# Nanobody design against a HAD superfamily hydrolase from Sphingobacteriaceae

Target hydrolase: MKKFDAIIYDLDDTIFPTGTITKEVVKPVLDAIVDYNDGTLTADILQKALADCYKHSLRDVAMLYGFNRKMHEEAVKAFSALKIDYQLQTYPDYPCLKQIPGLRFLVTSGYTGFQQLKIRNLGIDKDFQEILIHDNEKSSFLGKVELFLQIQEKYKLKAGNVMVIGDNPVSEIAAGNQLGMVTVQVLRLGVIKDETAKYHVADFNKLLLNHFTNS

Starting nanobody, numbered sequentially along its chain: QVQLVESGGGLVQAGGSLRLSCAASGRTSIIKIMGWFRQAPGKEREFVAAIRLASGSTYYADSVKGRFTISRDNAKNTVYLQMNSLKPEDTAVYYCAANLFDSSKFRADYFDYWGQGTQVTVSS

This is the structural model for those sequences.
């Protein structure tokens, strides 16, 4: 059994199923995109862009489809004003994190205000040594690598003694691999196993049993 | 902006093999993932296989692991699905699909462009 000094968790689709956020919550963002399109995107392309906004960051969608400046600015404004008027729920296995020894960190990408809203709504904000947010509007080809480096430096951590757990092979898993951290992919419903992660677990119960218990 | 054209379908005896091809054209540089889905009559479209174009990483549904191999030819902007040890339950329309974003989920609603489909029929 390998000892880990720290574990870095992703939020979306790792701790919390993002599909439980209803489409009504993000509708003001989509309305802003439609309202300020001004012929920039054809009807067919616009519908594809709107569908992608439910699944991907607004910045990535805006860059890919070529939003005009006003479309992007008004969508970001709308995003900053989003509200959730119901209780979000973690995956049922979230309490297992408290049984896992070592420092706990949460590192997530998104719009800072909205990620903070999710974290407070979920009631998990005090469960972590530190919570770091990579804001989608801050351009960074480093992505989560920048934040993982900050954690390593601040807490004097050797990469080989840090575990990174998330679902996304091109985000936190790639960042952990780049830094020589121990990467674990959580295979939540609909997530396909990616062989670039060093380990794979079905859930946090399996994480605890496979990596943090004797035998 | 992206067009996908499948070929290589047909009728094959159980235990046989087929190779499907999907040629991408148009603005192909924006594609991150190409893959295959299939749909039998009266059933939902289901994931079969995918490849990340940047890393070459491949992914398979459990029902096809060890029998199907996805690959690509960068020079031709073409993705292939080699289907070996075919079974009657592999009978379906096979669709090529492209995702413009990297994702950990290979559900149909994540794929932005689709081909017209090619029929594969496996006789017993």
């Amino acid at each position: 059994m390998k000892k880990f000094d720290a574990i870095i968790y992703d939020l979306d689709d790792t701790i919390f199923p993002t599909g439980t956020i209803t489409k009504e919550v993000v509708k003001p963002v989509l309305d802003a995109i439609v309202d300020y399109n001004d012929g920039t995107l054809t009807a067919d392309i616009l519908q594809k862009a709107l569908a992608d906004c439910y699944k991907h960051s607004l910045r990535d969608v805006a860059m890919l489809y070529g939003f005009n400046r006003k479309m992007h600015e008004e969508a970001v404004k709308a995003f900053s004003a989003l509200k959730i008027d119901y209780q979000l729920q973690t995956y049922p296995d979230y309490p297992c994190l408290k049984q896992i020894p070592g420092l706990r960190f949460l590192v997530t990408s998104g719009y800072t205000g909205f990620q903070q809203l999710k974290i407070r709504n979920l009631g998990i904000d005090k469960d972590f040594q530190e919570i770091l947010i990579h804001d989608n509007e801050k351009s960074s080809f480093l992505g989560k690598v920048e934040l993982f480096l900050q954690i390593q430096e601040k807490y004097k951590l050797k990469a080989g003694n840090v575990m990174v757990i998330g679902d996304n092979p091109v985000s936190e898993i790639a960042a952990g691999n780049q830094l020589g951290m121990v990467t674990v992919q959580v295979l939540r419903l609909g997530v396909i196993k990616d062989e670039t992660a060093k380990y794979h677990v079905a859930d946090f119960n399996k994480l605890l049993l496979n990596h943090f218990t004797n035998s | 902006q992206v067009q996908l054209v499948e070929s290589g379908g047909g009728l094959v005896q159980a235990g046989g093999s087929l190779r499907l091809s999907c040629a991408a054209s148009g603005r192909t540089s924006i594609i991150k993932i190409m893959g295959w889905f299939r749909q039998a009559p009266g059933k939902e479209r289901e994931f079969v296989a995918a490849i990340r174009l940047a890393s070459g990483s491949t992914y398979y549904a459990d029902s096809v692991k060890g029998r199907f191999t996805i690959s690509r030819d960068n020079a031709k902007n073409t993705v292939y699905l080699q289907m070996n040890s075919l079974k009657p339950e592999d009978t379906a329309v096979y669709y090529c699909a492209a995702n413009l974003f990297d994702s950990s989920k290979f559900r149909a609603d994540y794929f932005d462009y689709w081909g017209q489909g090619t029929q594969v029929t496996v006789s017993s």

All structures and binding outcomes here are computational predictions, not experimental measurements.

## Trial 1

What does D112N do to binding?

Result: It greatly strengthens predicted binding and becomes the baseline. The starting nanobody has no reliable placement on the target, whereas the variant docks with Asn112, in its CDR3 loop, hydrogen-bonded to target Asp52. A neutral amide probably suits this spot because it can donate a hydrogen bond where aspartate would be repelled.

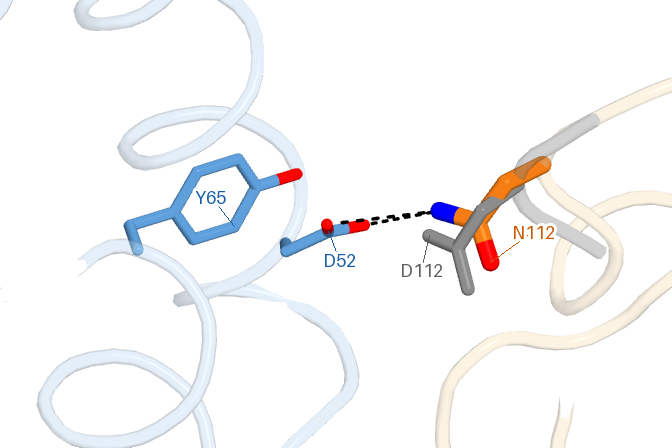
D112N near target Asp52 and Tyr65, with the old side chain gray, the new one orange and target residues blue. In every panel, a dashed line is a polar contact in that particular model; some don't hold up in repeat predictions, and the text doesn't count them.

## Trial 2

Does Y110N confer improved recognition of the target?

Result: No, predicted recognition worsens, and the baseline stands. In CDR3, Tyr110 rests against target Lys55 and His56, while asparagine only grazes Lys55. The small amide apparently cannot replace the ring's broad surface.

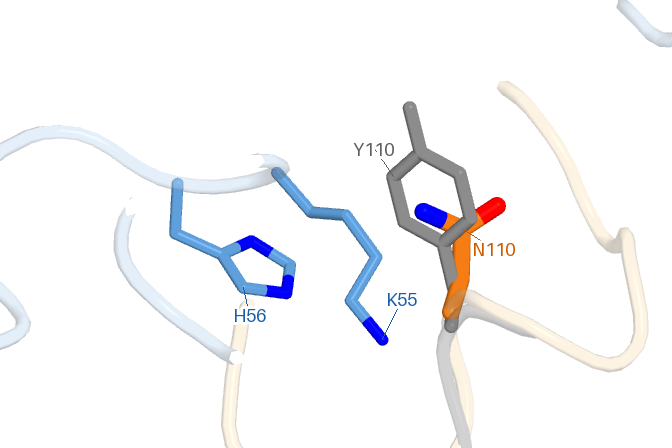
Y110N beside target Lys55 and His56.

## Trial 3

Does the L100I+S104L+N112T variant hold the target more tightly?

Result: Seemingly not; its modelled grip loosens sharply, so it is dropped. Within CDR3, Ile100 adds target Tyr65 to the existing Leu64 contact. Leu104 trades serine's hydrogen bond to target Asp167 for packing against Pro169 and Asp194, and Thr112 trades the Asp52 bond for contact with target Lys48. The new packing may not repay the lost bonds, though no substitution can be singled out.

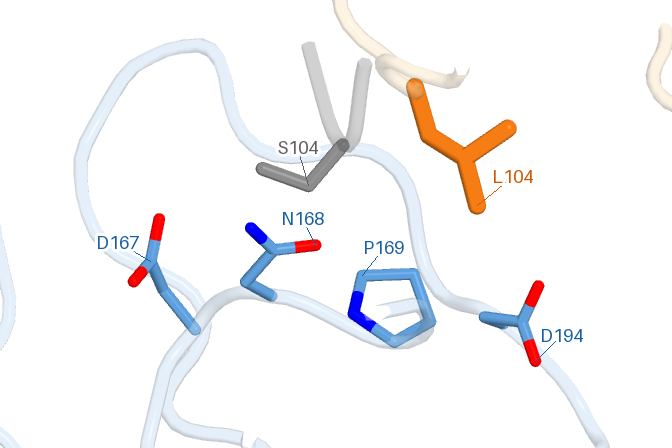
S104L among target Asp167, Asn168, Pro169 and Asp194.

## Trial 4

What does I33A+Y110F do to binding?

Result: It weakens predicted binding and is not kept. Phe110 retains target His56 but loses Lys55. Position 33, in CDR1, makes no lasting target contact with either side chain, so any effect there is presumably indirect.

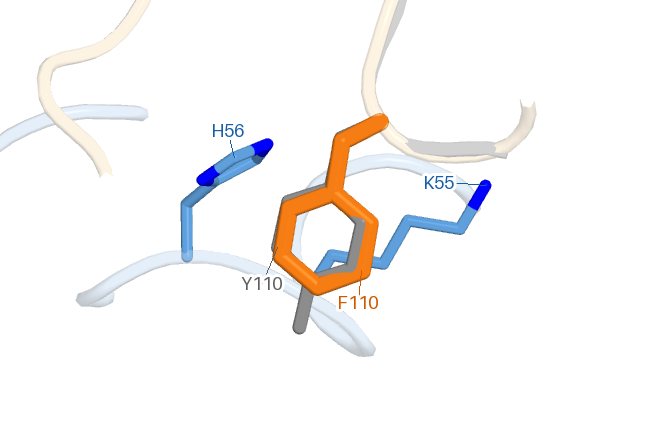
Y110F beside target Lys55 and His56.

## Trial 5

Does Y59N+N99S+L100Y confer improved recognition?

Result: No, predicted recognition is much worse, and the baseline stays. The variant has no dependable binding pose. In the baseline, CDR2's Tyr59 lies against target Ile192 and Asp194 and hydrogen-bonds to the latter, while Asn99 brushes target His56 and Leu100 meets Leu64. Losing the ring at 59 or crowding position 100 could each be responsible.

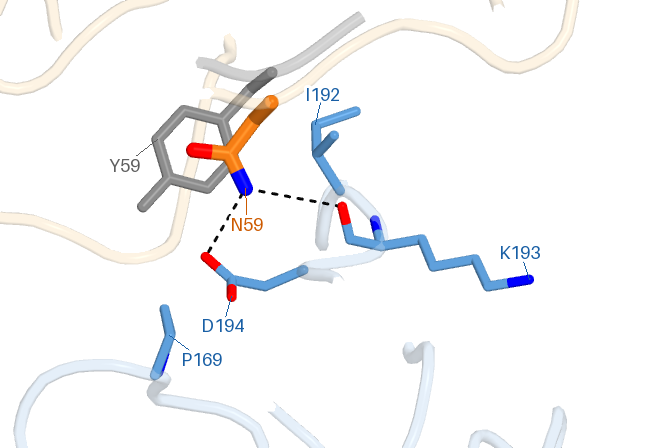
Y59N near target Pro169, Ile192, Lys193 and Asp194.

## Trial 6

Does the I30T+L100A+R107D variant hold on more tightly?

Result: Seemingly yes; predicted binding improves, making this the baseline. Thr30 in CDR1 and Ala100 both keep their predecessors' contact with target Leu64, and CDR3 position 107 has no steady partner before or after. The binder's Tyr110 gains a backbone hydrogen bond to target His56. Smaller side chains may let the loops settle closer, but the credit belongs to the set.

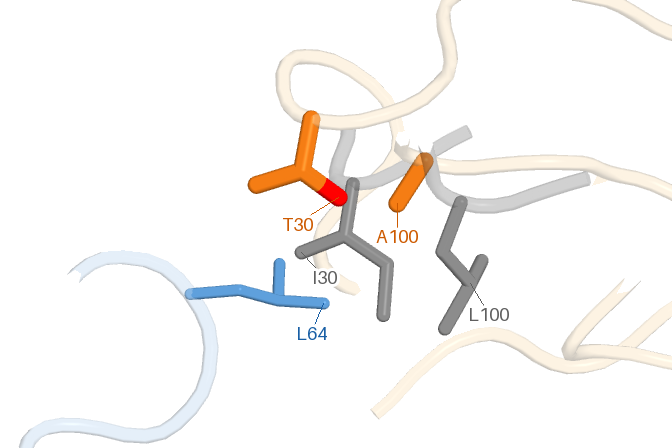
L100A and I30T around target Leu64.

## Trial 7

What does S104A do to binding?

Result: Nothing notable; predicted binding holds steady, and Ser104 stays. Alanine gives up the hydrogen bond to target Asp167 but still packs there and preserves the backbone-to-backbone bond with target Ile192. This suggests that fit and backbone position matter more than the hydroxyl.

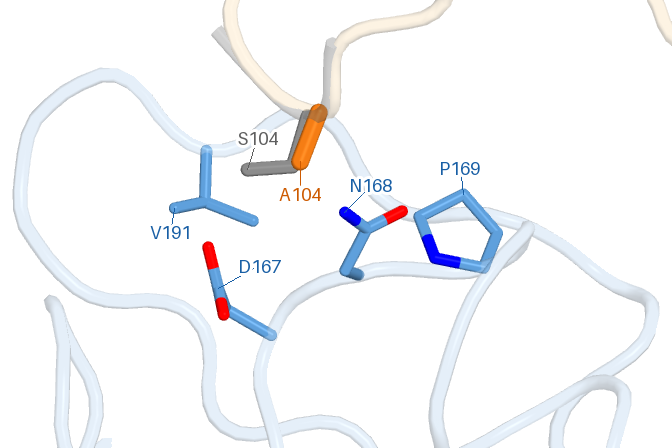
S104A near target Asp167, Asn168, Pro169 and Val191.

## Trial 8

Does N99D+D102N+N112D confer improved recognition?

Result: No, predicted recognition falls steeply, and the variant is discarded. Asp112 replaces a hydrogen bond with a negative charge close to target Asp52, reversing Trial 1 and making repulsion a likely contributor. Position 99 still only skims target His56, and CDR3's Asn102 loses most of the contact with target Val170. The binder's Ser104 also leaves target Asp167 and Ile192 for Asn168.

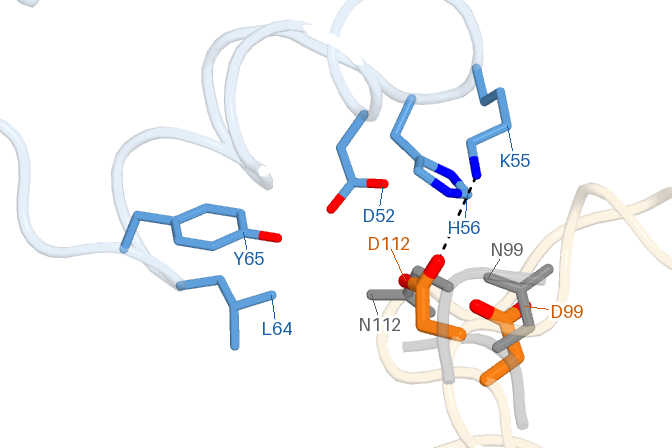
N112D and N99D near target Asp52, Lys55, His56, Leu64 and Tyr65.

## Trial 9

Does the Y59I+D102S variant grip the target more tightly?

Result: Seemingly not; its modelled grip is far looser, and the baseline remains. Tyr59 spans target Ile192, Lys193 and Asp194, hydrogen-bonding to the last, whereas isoleucine reaches only Ile192. Ser102 maintains contact with target Val170. The contacts point toward position 59, although losing the charge at 102 may also matter.

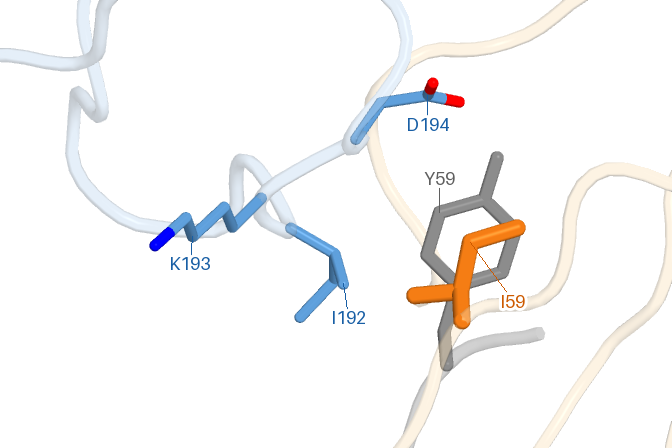
Y59I beside target Ile192, Lys193 and Asp194.

## Trial 10

What does Y59I+F101N+F106L do to binding?

Result: It severely weakens predicted binding and is set aside. No reliable pose survives the removal of these aromatic rings. Besides Tyr59, the binder loses CDR3's Phe101, which nestles among target Asp52, His56, Asp60, Val61 and Leu64, and Phe106, which leans on target Ile192. Smaller side chains probably leave these surfaces poorly covered, but their individual costs are unknown.

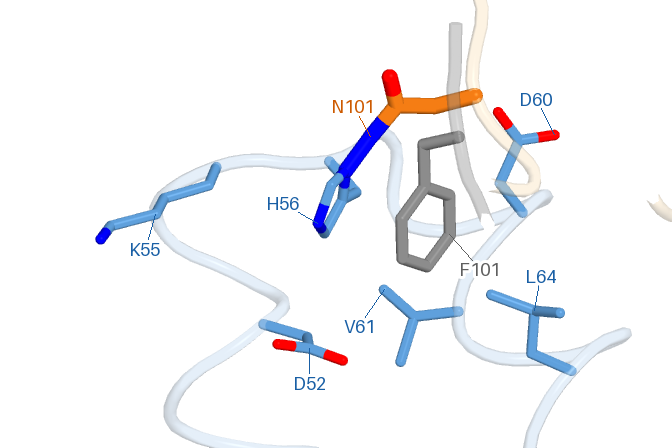
F101N among target Asp52, Lys55, His56, Asp60, Val61 and Leu64.

## Trial 11

Does S104R confer improved recognition?

Result: No, computed recognition worsens, so serine is retained. Arginine forms salt bridges with target Asp13 and Asp167 and touches Asn168, but the backbone bond to target Ile192 disappears. The binder's Lys105 also stops packing against Asp13, and Tyr110 loses its backbone bond to target His56. The long side chain seems to reach its acidic partners by disturbing the loop.

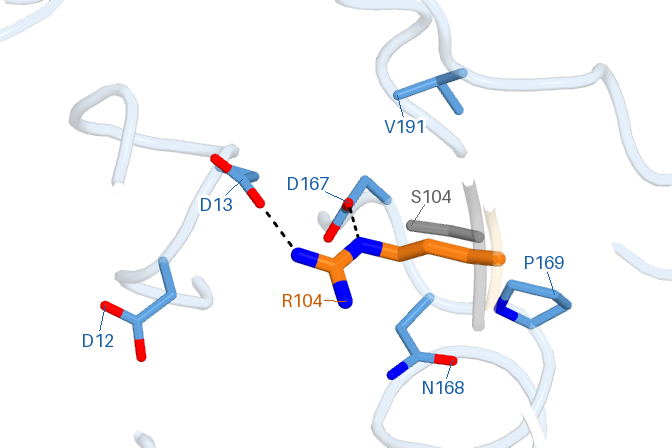
S104R near target Asp12, Asp13, Asp167, Asn168, Pro169 and Val191.

## Trial 12

Does the G56S+D102E variant hold on more tightly?

Result: Seemingly yes; its predicted grip tightens, and it becomes the baseline. Position 56, in CDR2, makes no persistent target contact either way, and Glu102 meets target Val170 as aspartate does. These contacts do not explain the gain. Serine might stiffen its loop, or glutamate's extra length might fit better.

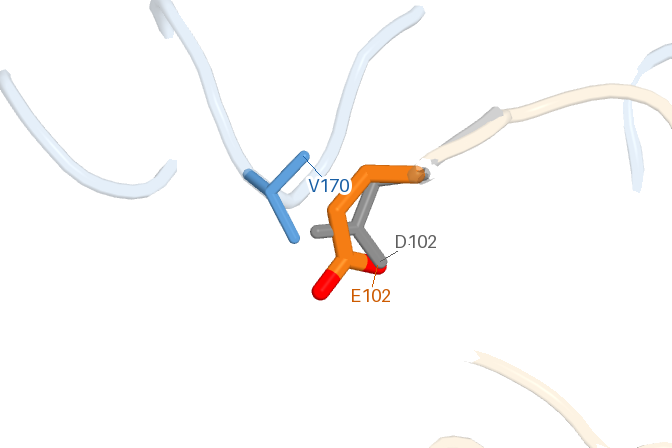
D102E beside target Val170.

## Trial 13

What does I33A+K105R do to binding?

Result: It weakens predicted binding and is not adopted. In CDR3, Arg105 keeps lysine's salt bridge to target Asp13 and its packing against Gly190 and Val191. It packs less against Asp13 but adds a hydrogen bond to the backbone of target Leu189. Ala33 remains without a steady partner. Elsewhere, the binder's Arg52 loses target Val170 and Ser104 gains target Asn168, a small rearrangement that may underlie the decline.

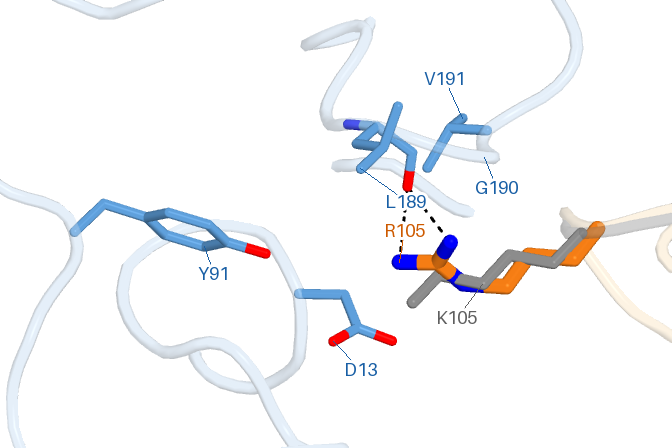
K105R near target Asp13, Tyr91, Leu189, Gly190 and Val191.

## Trial 14

Does L53W+Y110F confer improved recognition?

Result: No; predicted recognition is essentially unaffected, and the baseline is unchanged. Neither leucine nor tryptophan at CDR2 position 53 steadily engages the target. Phe110 loses the backbone bond to target His56 but, unlike in Trial 4, covers both Lys55 and His56. The ring may therefore supply most of what tyrosine offers here.

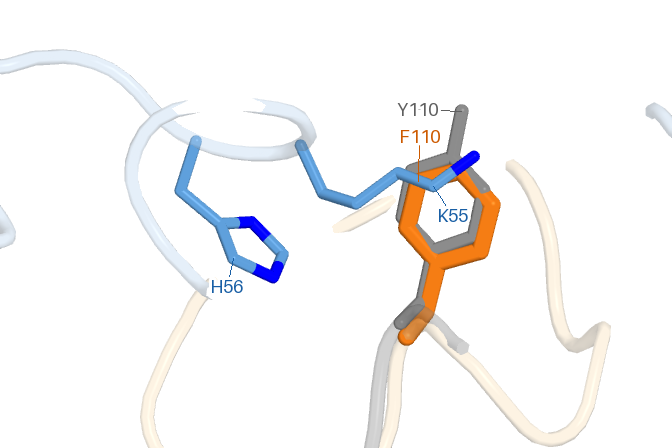
Y110F against target Lys55 and His56.

## Trial 15

Does the I33A+N99K+Y110F variant grip more tightly?

Result: Seemingly not; its modelled grip stays similar, so the baseline holds. Ala33 and Lys99 lack lasting contacts, and Phe110 again covers target Lys55 and His56 without the backbone bond. The binder's Asp109 swaps packing against Lys55 for a backbone hydrogen bond to it, while Lys105 loses packing against target Asp13. I33A+Y110F carries a cost in Trial 4, so its effect apparently depends on the surrounding sequence.

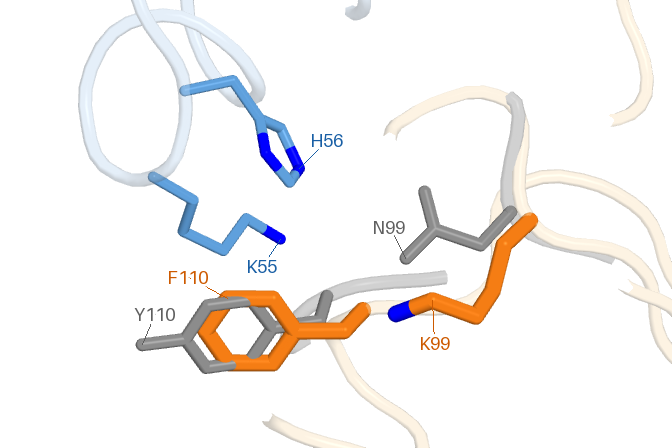
Y110F and N99K near target Lys55 and His56.

## Trial 16

What does R52L+K105R+F106V do to binding?

Result: It greatly weakens predicted binding and is dropped. In CDR2, Leu52 loses arginine's contact with target Val170 and scarcely reaches Asp194. Arg105 keeps the salt bridge to target Asp13 and bonds to the Leu189 backbone, but no longer packs against Gly190. Val106 still touches target Ile192 and adds packing and a backbone bond with Gly190, while the binder's Ser104 shifts its packing from target Asp167 to Pro169. The new bonds may not offset the smaller side chains at 52 and 106.

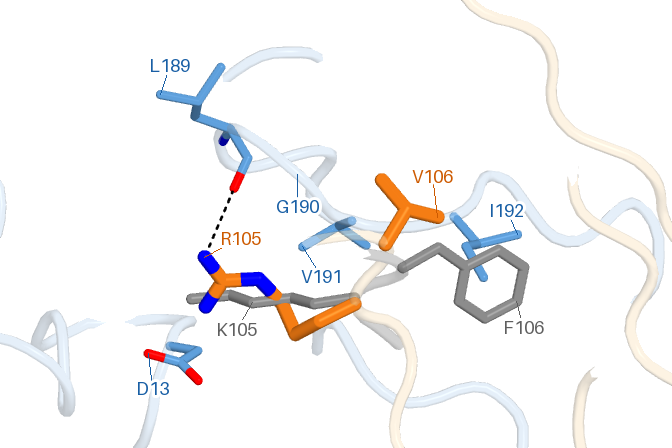
K105R and F106V near target Asp13, Leu189, Gly190, Val191 and Ile192.

## Trial 17

Does Y59F+N99D+S104N confer improved recognition?

Result: No, predicted recognition is far poorer, and the baseline stands. Phe59 still packs against target Ile192 and Asp194 but lacks the hydroxyl that bonds to Asp194. Asp99 loses the faint contact with target His56. Asn104 keeps the bonds to target Asp167 and Ile192, adds one to Asp167's backbone and moves its packing to Pro169. Binder Arg52 and Lys105 also lose packing, and Tyr110 its backbone bond, so the damage may be spread across the interface.

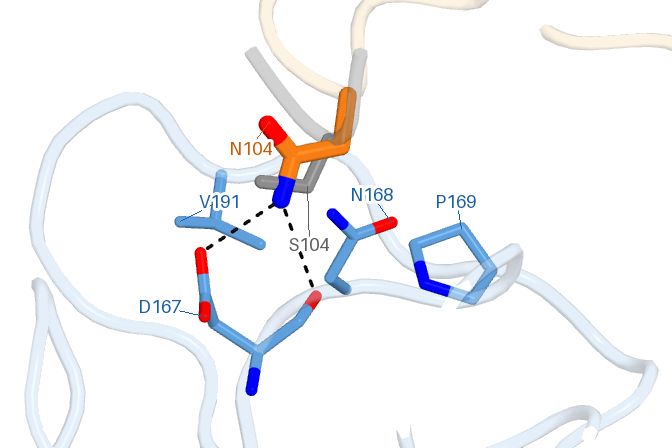
S104N near target Asp167, Asn168, Pro169 and Val191.

## Trial 18

Does the K105R variant hold on more tightly?

Result: Seemingly not; its predicted grip is about the same, and lysine stays. Arginine preserves the salt bridge to target Asp13 and the contacts with Gly190 and Val191, exchanging packing against Asp13 for a bond to the Leu189 backbone. Either positive side chain appears adequate, so the losses in Trials 13 and 16 probably involve the accompanying substitutions.

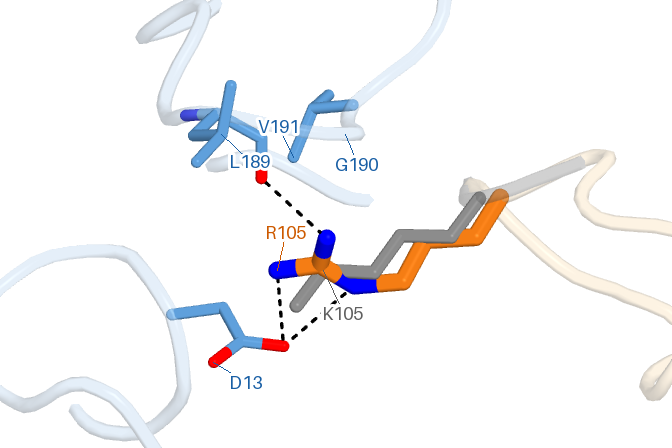
K105R beside target Asp13, Leu189, Gly190 and Val191.

## What this target wants from a binder

The best design comes from Trial 12 and carries I30T+G56S+L100A+D102E+R107D+D112N. Its predicted binding is far better than that of the starting nanobody, with moderate confidence in the modelled interface.

Final nanobody: QVQLVESGGGLVQAGGSLRLSCAASGRTSTIKIMGWFRQAPGKEREFVAAIRLASSSTYYADSVKGRFTISRDNAKNTVYLQMNSLKPEDTAVYYCAANAFESSKFDADYFNYWGQGTQVTVSS

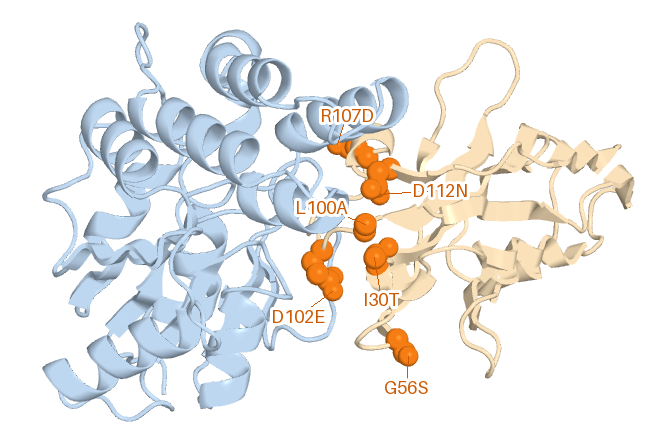
The final complex, with the target pale blue, the binder pale orange and side chains that differ from the start as orange spheres.

Along the target's helical patch, the predictions favor a neutral hydrogen-bonding asparagine at binder position 112, facing target Asp52, and an aromatic ring at 110, over target Lys55 and His56. The binder's Phe101 makes broad contact here. Small residues at 30 and 100 suffice against target Leu64, whose backbone also bonds to binder Arg27.

Along the target's loops, they favor tyrosine at binder position 59, reaching target Ile192 and Asp194, serine or alanine at 104, preserving the backbone bond to Ile192, and a positive charge at 105, paired with target Asp13. Binder Phe106 and framework Phe47 cover Ile192, while Arg52 and Glu102 flank target Val170. Support for the residues at 30, 52, 59, 100, 101, 102 and 106 comes only from combined substitutions.

The predictions disfavor an acid at 112, a small polar residue at 110, a bulky one at 104, and combinations that strip away Tyr59 or the CDR3 phenylalanines. Extra salt bridges or hydrogen bonds bring no predicted benefit when they displace contacts the loops already make.